# Editing a nanobody against a DUF2283 protein

How does a binder cover a surface where charged and greasy side chains lie close together? This site on a bacterial DUF2283 domain-containing protein has strands that mix acids and arginines with hydrophobic residues, and loops that present prolines, leucine and aromatic rings. Burying nonpolar surface usually helps binding, but burying a charge without a partner is costly. All structures and binding effects described here are computed, and none has been tested by experiment.

Target sequence: MEARLTFEYDELGDILYIRSVPPYPEQETEQLAYNVFARRNPRSGAIEGIEILFFTQWLLKEGAPRVKGLGELFAGSRSAAHE

Starting nanobody: EVQLVESGGGVVQPGRSLRLSCAASGFTISDYTMHWVRQAPGKGLEWIGNIRTGGLTAYNPSLKSLVTISRDDSTNTLYLQMNSLRAEDTAIYYCARKWELYTVGSGYYWGKGTLVTVSS

The two are predicted to dock like this:
Amino acid sequence: MEARLTFEYDELGDILYIRSVPPYPEQETEQLAYNVFARRNPRSGAIEGIEILFFTQWLLKEGAPRVKGLGELFAGSRSAAHE
Amino acid sequence: EVQLVESGGGVVQPGRSLRLSCAASGFTISDYTMHWVRQAPGKGLEWIGNIRTGGLTAYNPSLKSLVTISRDDSTNTLYLQMNSLRAEDTAIYYCARKWELYTVGSGYYWGKGTLVTVSS
Repeated sequence: MEARLTFEYDELGDILYIRSVPPYPEQETEQLAYNVFARRNPRSGAIEGIEILFFTQWLLKEGAPRVKGLGELFAGSRSAAHE
Repeated sequence: EVQLVESGGGVVQPGRSLRLSCAASGFTISDYTMHWVRQAPGKGLEWIGNIRTGGLTAYNPSLKSLVTISRDDSTNTLYLQMNSLRAEDTAIYYCARKWELYTVGSGYYWGKGTLVTVSS
């Protein structure tokens, strides 16, 4: 019932992936901030993943500010019924 | 079989531009996030940027004004345009595919690289 978020850190690109759904080619990508991208369900529009680029550089520089779209990801994973 | 073959490297003078190519086979390039990465002599890997399935690009902020990533879906080819080249841009340049299909684990498929030497 309760969906679990998965986290993957890609050291090569310094990218943190946060996902409620594994990636698939039909997902739509949206830029939410200069270094934050969302992957959305193409039918429902629900956020299914967040990608934070330059993650460690961004943390050191910004002091871990609010991540756009992350709240929606958490909400979507708990109540992500396909509508 | 997934294969990535970079080309277009060589010796160039500072201030010039260069376009690198990455010919992909064994998969449809537009179905995956594709990356450019470089490694200068004696240095670690430096991520240049990527292009996503929808065509959105993202770049290393330190390189943003100098590079452009594009792809040609009809030829299944990824490109890296580099402008105003400097000696510090001397590196082996790699293209890489991050696989994002949930049926197989995670990782990268790598090209063999193409050397760019920026020298007077």

Each candidate is made from the parent, the best design so far, and compared with it. Numbering runs sequentially along each chain and follows no antibody scheme. Residues belong to the binder unless marked as the target's.

## L101W+G105S

Will L101W+G105S let the binder engage the target more strongly?

Prediction: Yes, more strongly. Both positions are in CDR3, the third binding loop. L101 rests against target P25, whereas W101 has no consistent partner in this model, and position 105 has none before or after. The contacts do not explain the gain, and neither edit can be credited alone. Both are carried forward.

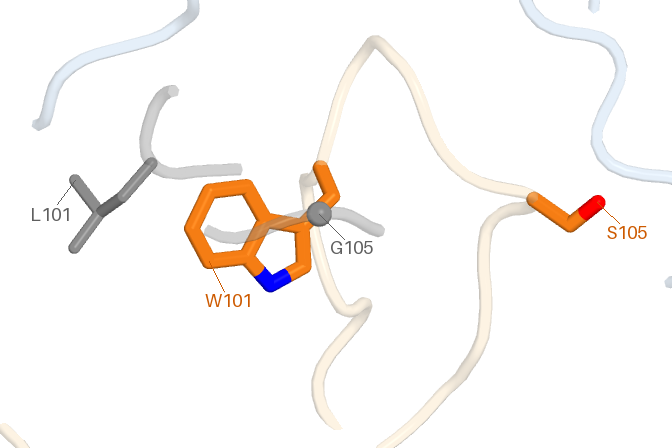
L101W+G105S, with the old binder laid onto the new pose, old side chains in gray and new in orange; target residues, blue in other close-ups, are too distant to appear. The close-ups each come from a single predicted structure, whose polar contacts are dashed; a bond that most other predictions lack is treated as absent in the text.

## K98N+Y102F

What's the binding verdict on K98N+Y102F?

Prediction: Unfavorable, with much weaker binding. In the parent's CDR3, K98 forms a salt bridge with target E8 and lies against target Y17, while Y102 meets target P22. The candidate cannot be placed reliably on the target. Losing a positive charge beside an acid is a plausible cause, though removing the tyrosine hydroxyl may also matter.

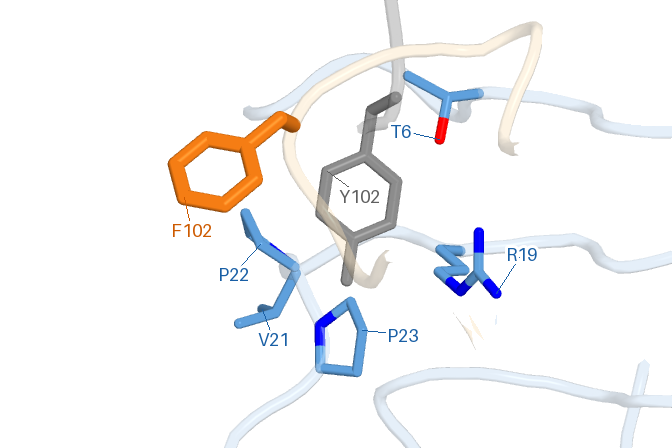
Y102F laid onto the parent's pose, with target T6, R19, V21, P22 and P23.

## N50Y+Y108F

Should N50Y+Y108F be avoided?

Prediction: Yes, binding drops sharply. N50 in CDR2 only grazes target I15. Y108 in CDR3 hydrogen-bonds to target D10 and lies against both that residue and target L12. No dependable complex emerges for the candidate. Phenylalanine lacks a hydroxyl to offer the acid, and tyrosine may crowd position 50, so either edit could be responsible.

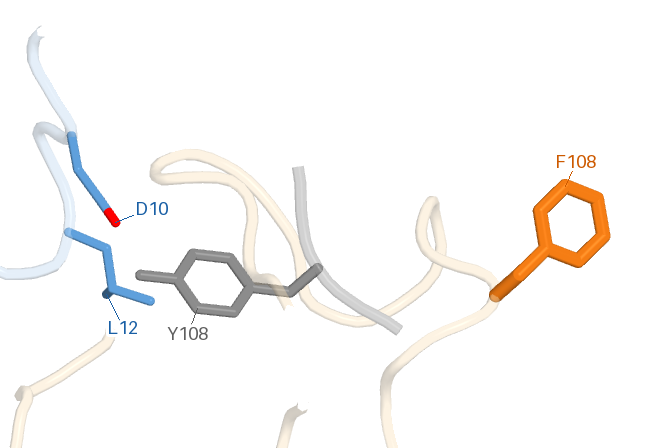
Y108F laid onto the parent's pose, with target D10 and L12.

## K98P

How would you characterise the impact of K98P on the bound state?

Prediction: The bound state is greatly destabilised. The edit removes the lysine that pairs with target E8 and touches target Y17, and the binding geometry becomes uncertain. Both candidates lacking this lysine fare badly, which suggests that its charge and reach matter. Proline may also distort the base of CDR3.

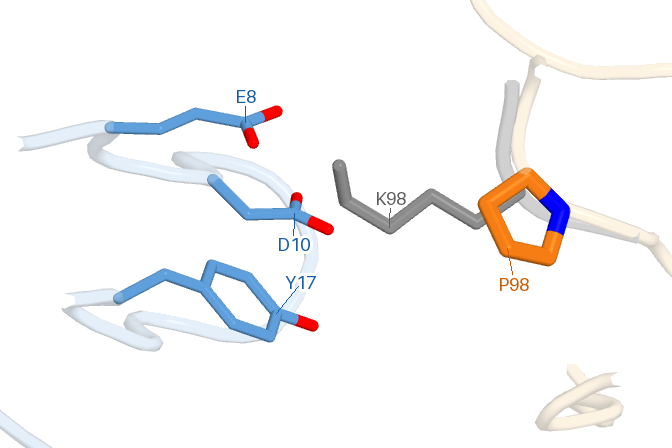
K98P laid onto the parent's pose, with target E8, D10 and Y17.

## I29L+W99E

Suppose I29L+W99E were present. Would the nanobody become a poorer binder?

Prediction: No, a better one. Neither position 29 in CDR1 nor position 99 in CDR3 keeps a regular contact with the target, before or after. An indirect effect on loop shape is possible, but the contacts offer no explanation. Both edits join the parent.

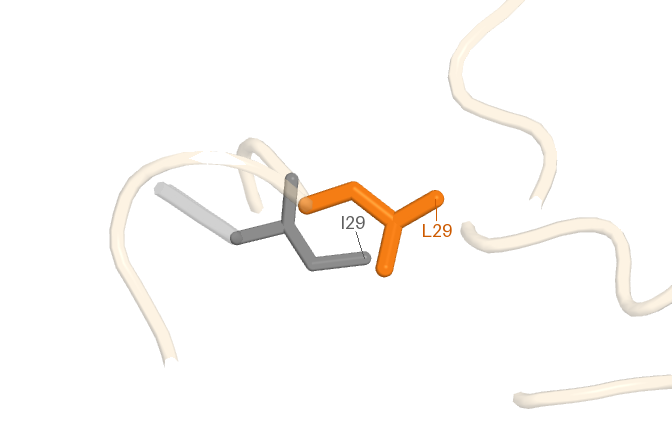
I29L, with no target residue near enough to be drawn.

## T33S+L56K

Will T33S+L56K give the binder a stronger hold on the target?

Prediction: No, a far weaker one. T33 in CDR1 merely brushes target R39, but L56 in CDR2 nestles against target T29, E30 and F37. The candidate finds no convincing bound arrangement. A charged lysine probably suits that aromatic patch less well than leucine, although its effect is not separated from that of T33S.

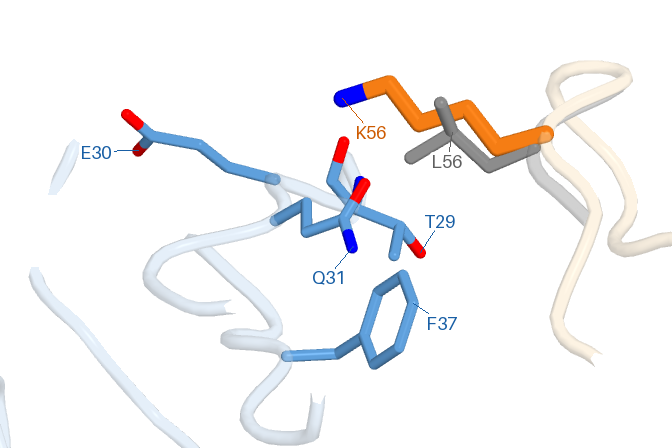
L56K laid onto the parent's pose, with target T29, E30, Q31 and F37.

## R52Y

What's the verdict on R52Y?

Prediction: Favorable, with stronger binding. R52 in CDR2 lies against target T29 and F37 and forms a salt bridge with target E51. Tyrosine touches all three and replaces the salt bridge with a hydrogen bond. Its ring plausibly fits the patch better while its hydroxyl still satisfies the acid. W101 loses a contact that it makes with target R39 in the parent, yet the candidate comes out ahead and becomes the new parent.

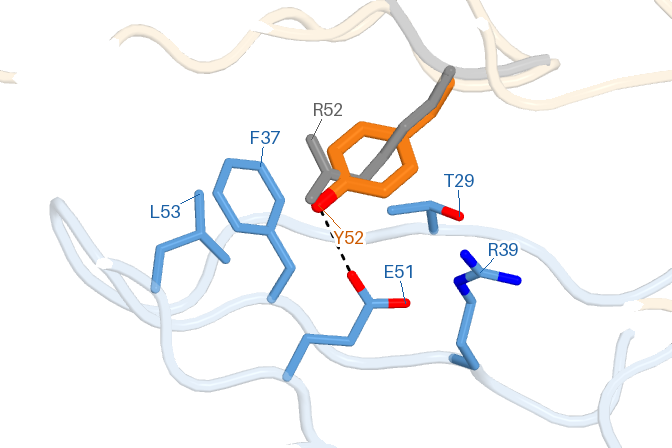
R52Y with target T29, F37, R39, E51 and L53.

## Y59I+E100I

Is Y59I+E100I a pair to avoid?

Prediction: Yes, binding drops. Position 59 in CDR2 skims target F54 with either side chain. In CDR3, E100 forms a salt bridge with target R39 while sitting near the like-charged target E51; I100 touches target P23 instead. W101 also loses the parent's contacts with target P23, Y24 and P25. These losses may outweigh any relief of repulsion, along with new contacts from D31 to target P25 and K98 to target E8.

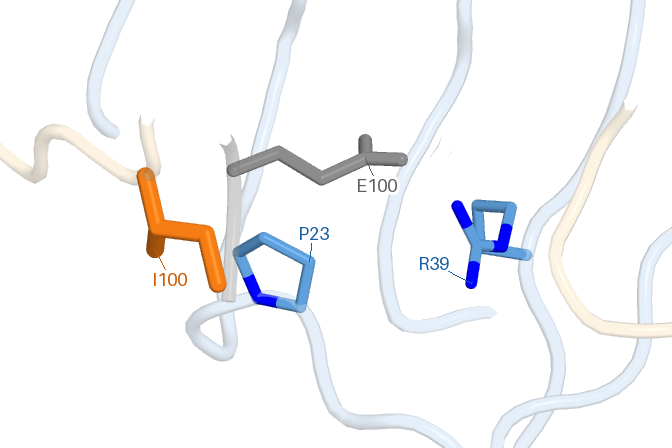
E100I with target P23 and R39.

## L56R

How does L56R affect the bound state?

Prediction: It is greatly destabilised. Arginine hydrogen-bonds to the backbone of target T29 and still meets target E30, but gives up leucine's contact with target F37. Further away, Y102 lets go of target P23 and Y24, and V104 of target T6, although K98 gains a salt bridge with target E8. Together with the lysine candidate, this suggests that nonpolar packing at 56 is worth more than an added polar bond.

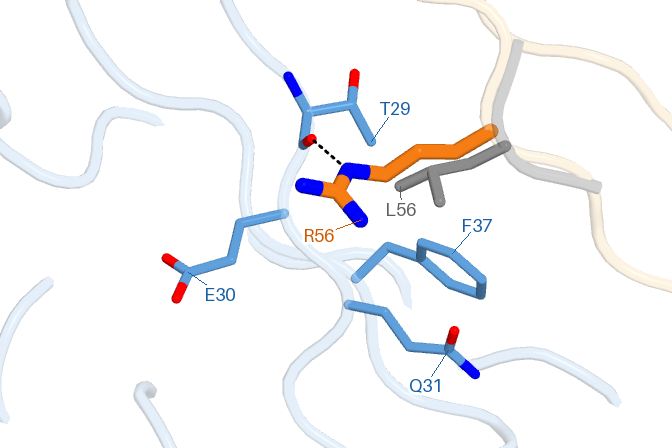
L56R with target T29, E30, Q31 and F37.

## A58P

Suppose A58P were present. Would this be a poorer binder?

Prediction: Yes, a poorer one. A58 in CDR2 touches target F37. Proline keeps that contact and also reaches target L53, but V104 in CDR3 parts from target T6 and P22. The rigid ring may shift how the binder sits, so that extra contact here costs contact elsewhere.

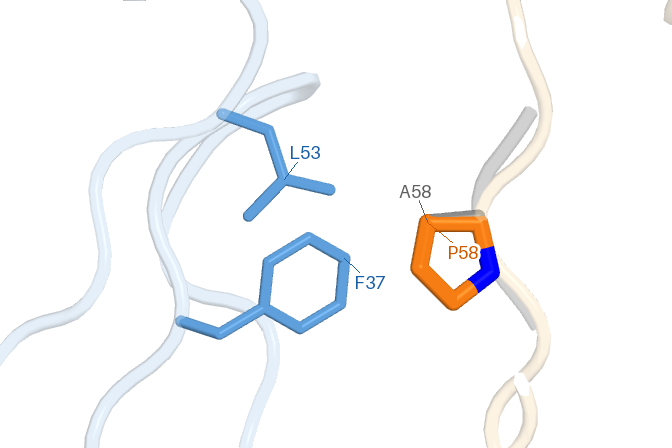
A58P with target F37 and L53.

## S106D

Will S106D let the binder engage the target more strongly?

Prediction: No, less strongly. S106 in CDR3 hydrogen-bonds to target E8 through both backbone and side chain. Aspartate keeps no lasting contact, probably because the two acids repel. Other charges rearrange as well: K98 switches from target D10 to target E8 and comes near the positive target R19, while E100 loses its salt bridge with target R39.

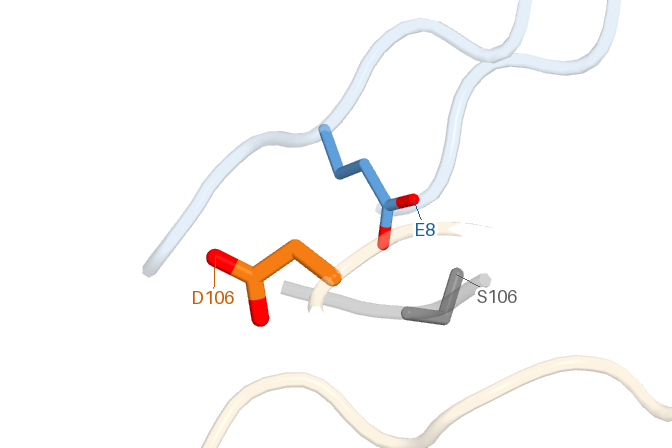
S106D with target E8.

## L56S+Y108I

What's the binding verdict on L56S+Y108I?

Prediction: Unfavorable, with much weaker binding. The model yields no trustworthy placement. Serine is probably too small and polar to replace leucine against target T29, E30 and F37. Isoleucine cannot reproduce the hydrogen bond from Y108 to target D10, and it presents a different shape to target L12. The share of each edit is unknown.

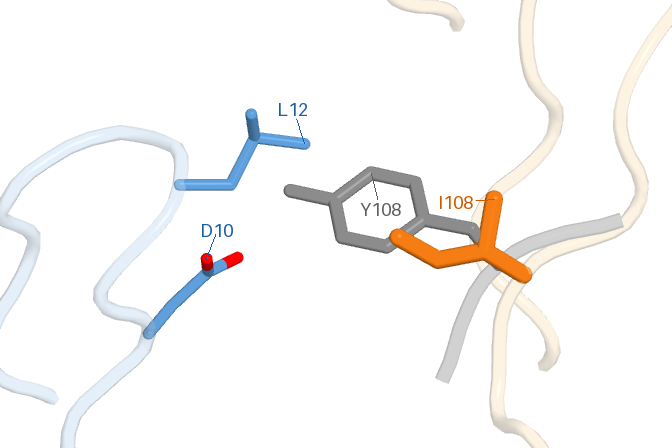
Y108I laid onto the parent's pose, with target D10 and L12.

## Y52N+Y102N

Should Y52N+Y102N be avoided?

Prediction: Yes, binding falls steeply. In the parent, Y52 covers target T29 and F37 and hydrogen-bonds to target E51. Y102 lies along target Y24 and P25, with a backbone-to-backbone hydrogen bond to target P23. The candidate has no well-defined binding mode. Asparagine can still form hydrogen bonds, so the missing reach and surface of one or both rings is a likely cause.

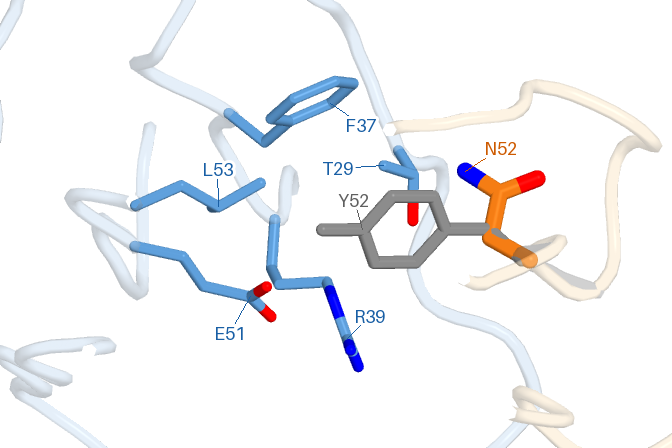
Y52N laid onto the parent's pose, with target T29, F37, R39, E51 and L53.

## W101P

How would you characterise the impact of W101P on the bound state?

Prediction: The bound state is severely destabilised. In this parent, W101 spreads across target P23, Y24 and P25, whereas proline hardly reaches target P23. Framework L45 also separates from target L12, and E100 from target R39. New contacts, including W47 with target L53, evidently do not compensate. The loss may reflect both the missing broad ring and proline's constraint on the CDR3 backbone.

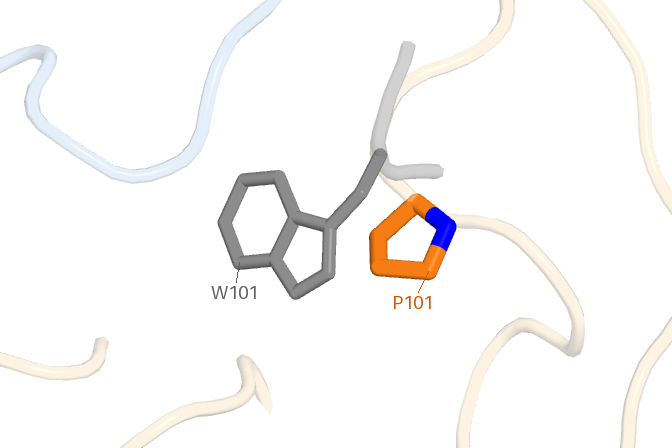
W101P, with the old binder laid onto the new pose and no target residue close enough to draw.

## Y102R+S105G

With Y102R+S105G in place, would the nanobody be a poorer binder?

Prediction: Yes, a poorer one. R102 retains none of tyrosine's contacts with target P23, Y24 and P25, and G105 loses serine's faint touch on target E8. V104 leaves target T6 and P22, and S106 loses its backbone bond to target E8, though K98 gains a salt bridge there. This stretch of CDR3 seems to loosen, through either edit or both.

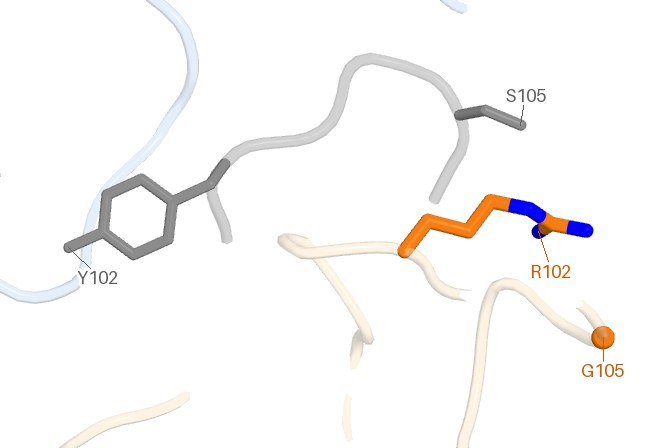
Y102R+S105G, with the old binder laid onto the new pose and no target residue close enough to draw.

## Y102W

Will Y102W strengthen the binder's grip on the target?

Prediction: No, it weakens it. Tryptophan makes no persistent contact where tyrosine engages target P23, Y24 and P25. V104 again leaves target T6 and P22, and K98 trades target D10 for target E8. T33 gains a hydrogen bond to target R39 and D31 reaches target P25, apparently to insufficient benefit. Aromatic character alone seems not to be enough, and the larger ring may fit poorly.

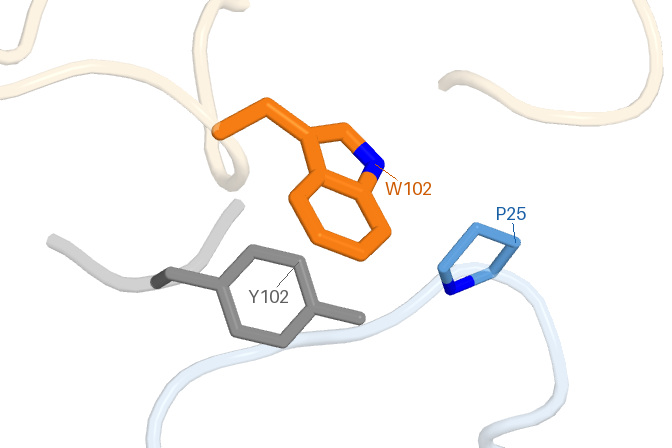
Y102W with target P25, the old binder laid onto the new pose.

## Y52D

What's the binding verdict on Y52D?

Prediction: Unfavorable, with far weaker binding. No reliable complex is found. Aspartate removes the ring that covers target T29 and F37, and would put a negative charge near target E51. Arginine and tyrosine can each combine packing with a bond to that acid, which the short aspartate and asparagine probably cannot.

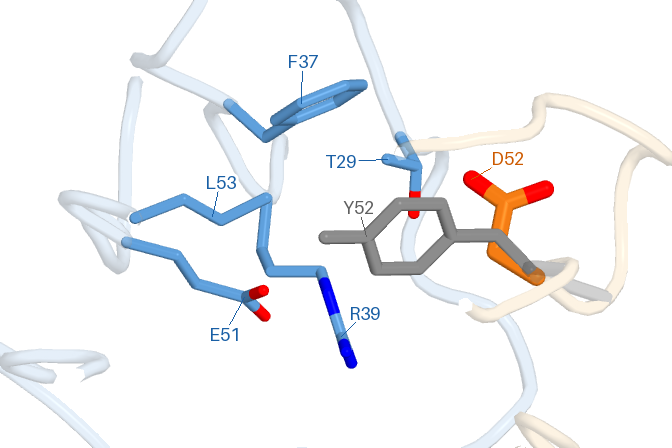
Y52D laid onto the parent's pose, with target T29, F37, R39, E51 and L53.

## Which design comes out best?

The best design carries I29L+R52Y+W99E+L101W+G105S. It is predicted to bind far better than the starting nanobody, and its interface is modelled with confidence.

Final sequence: EVQLVESGGGVVQPGRSLRLSCAASGFTLSDYTMHWVRQAPGKGLEWIGNIYTGGLTAYNPSLKSLVTISRDDSTNTLYLQMNSLRAEDTAIYYCARKEEWYTVSSGYYWGKGTLVTVSS

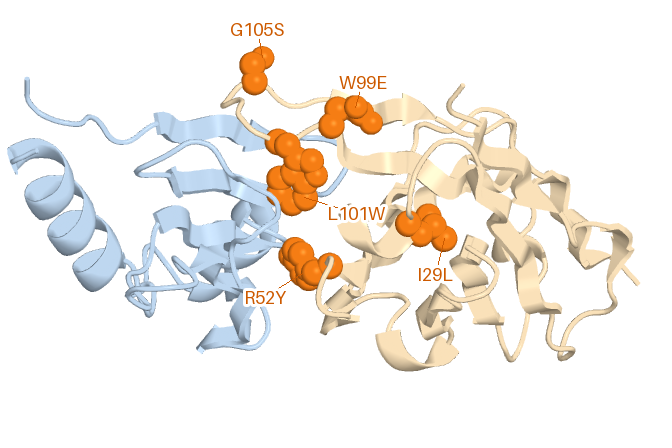
The whole final complex, with the target in pale blue, the binder in pale orange and side chains that differ from the start as orange spheres.

## What does this target want from a binder?

Around target F37, the predictions favor uncharged packing from CDR2: leucine at 56, alanine over proline at 58, and tyrosine at 52, which also hydrogen-bonds to target E51. R52Y is the only improvement traced to a single edit.

Along the target's P22 to P25 loop, they favor tryptophan at 101 and tyrosine at 102, with V104 alongside. For the target's charges, they favor matched partners: K98 and Y108 for target D10, S106 for target E8, and E100 for target R39. The evidence at 100 and 108 comes only from paired edits.

The framework supplies further nonpolar contact in the models, with V37, L45, W47 and W110 around target L12, and W47 and P61 against target F54. No candidate varies these positions.

The predictions argue against positive charge at 56, aspartate at 52 or 106, proline at 58, 98 or 101, and a larger ring at 102. Overall, they favor side chains that cover the target's nonpolar patches while leaving its neighbouring charges with a partner.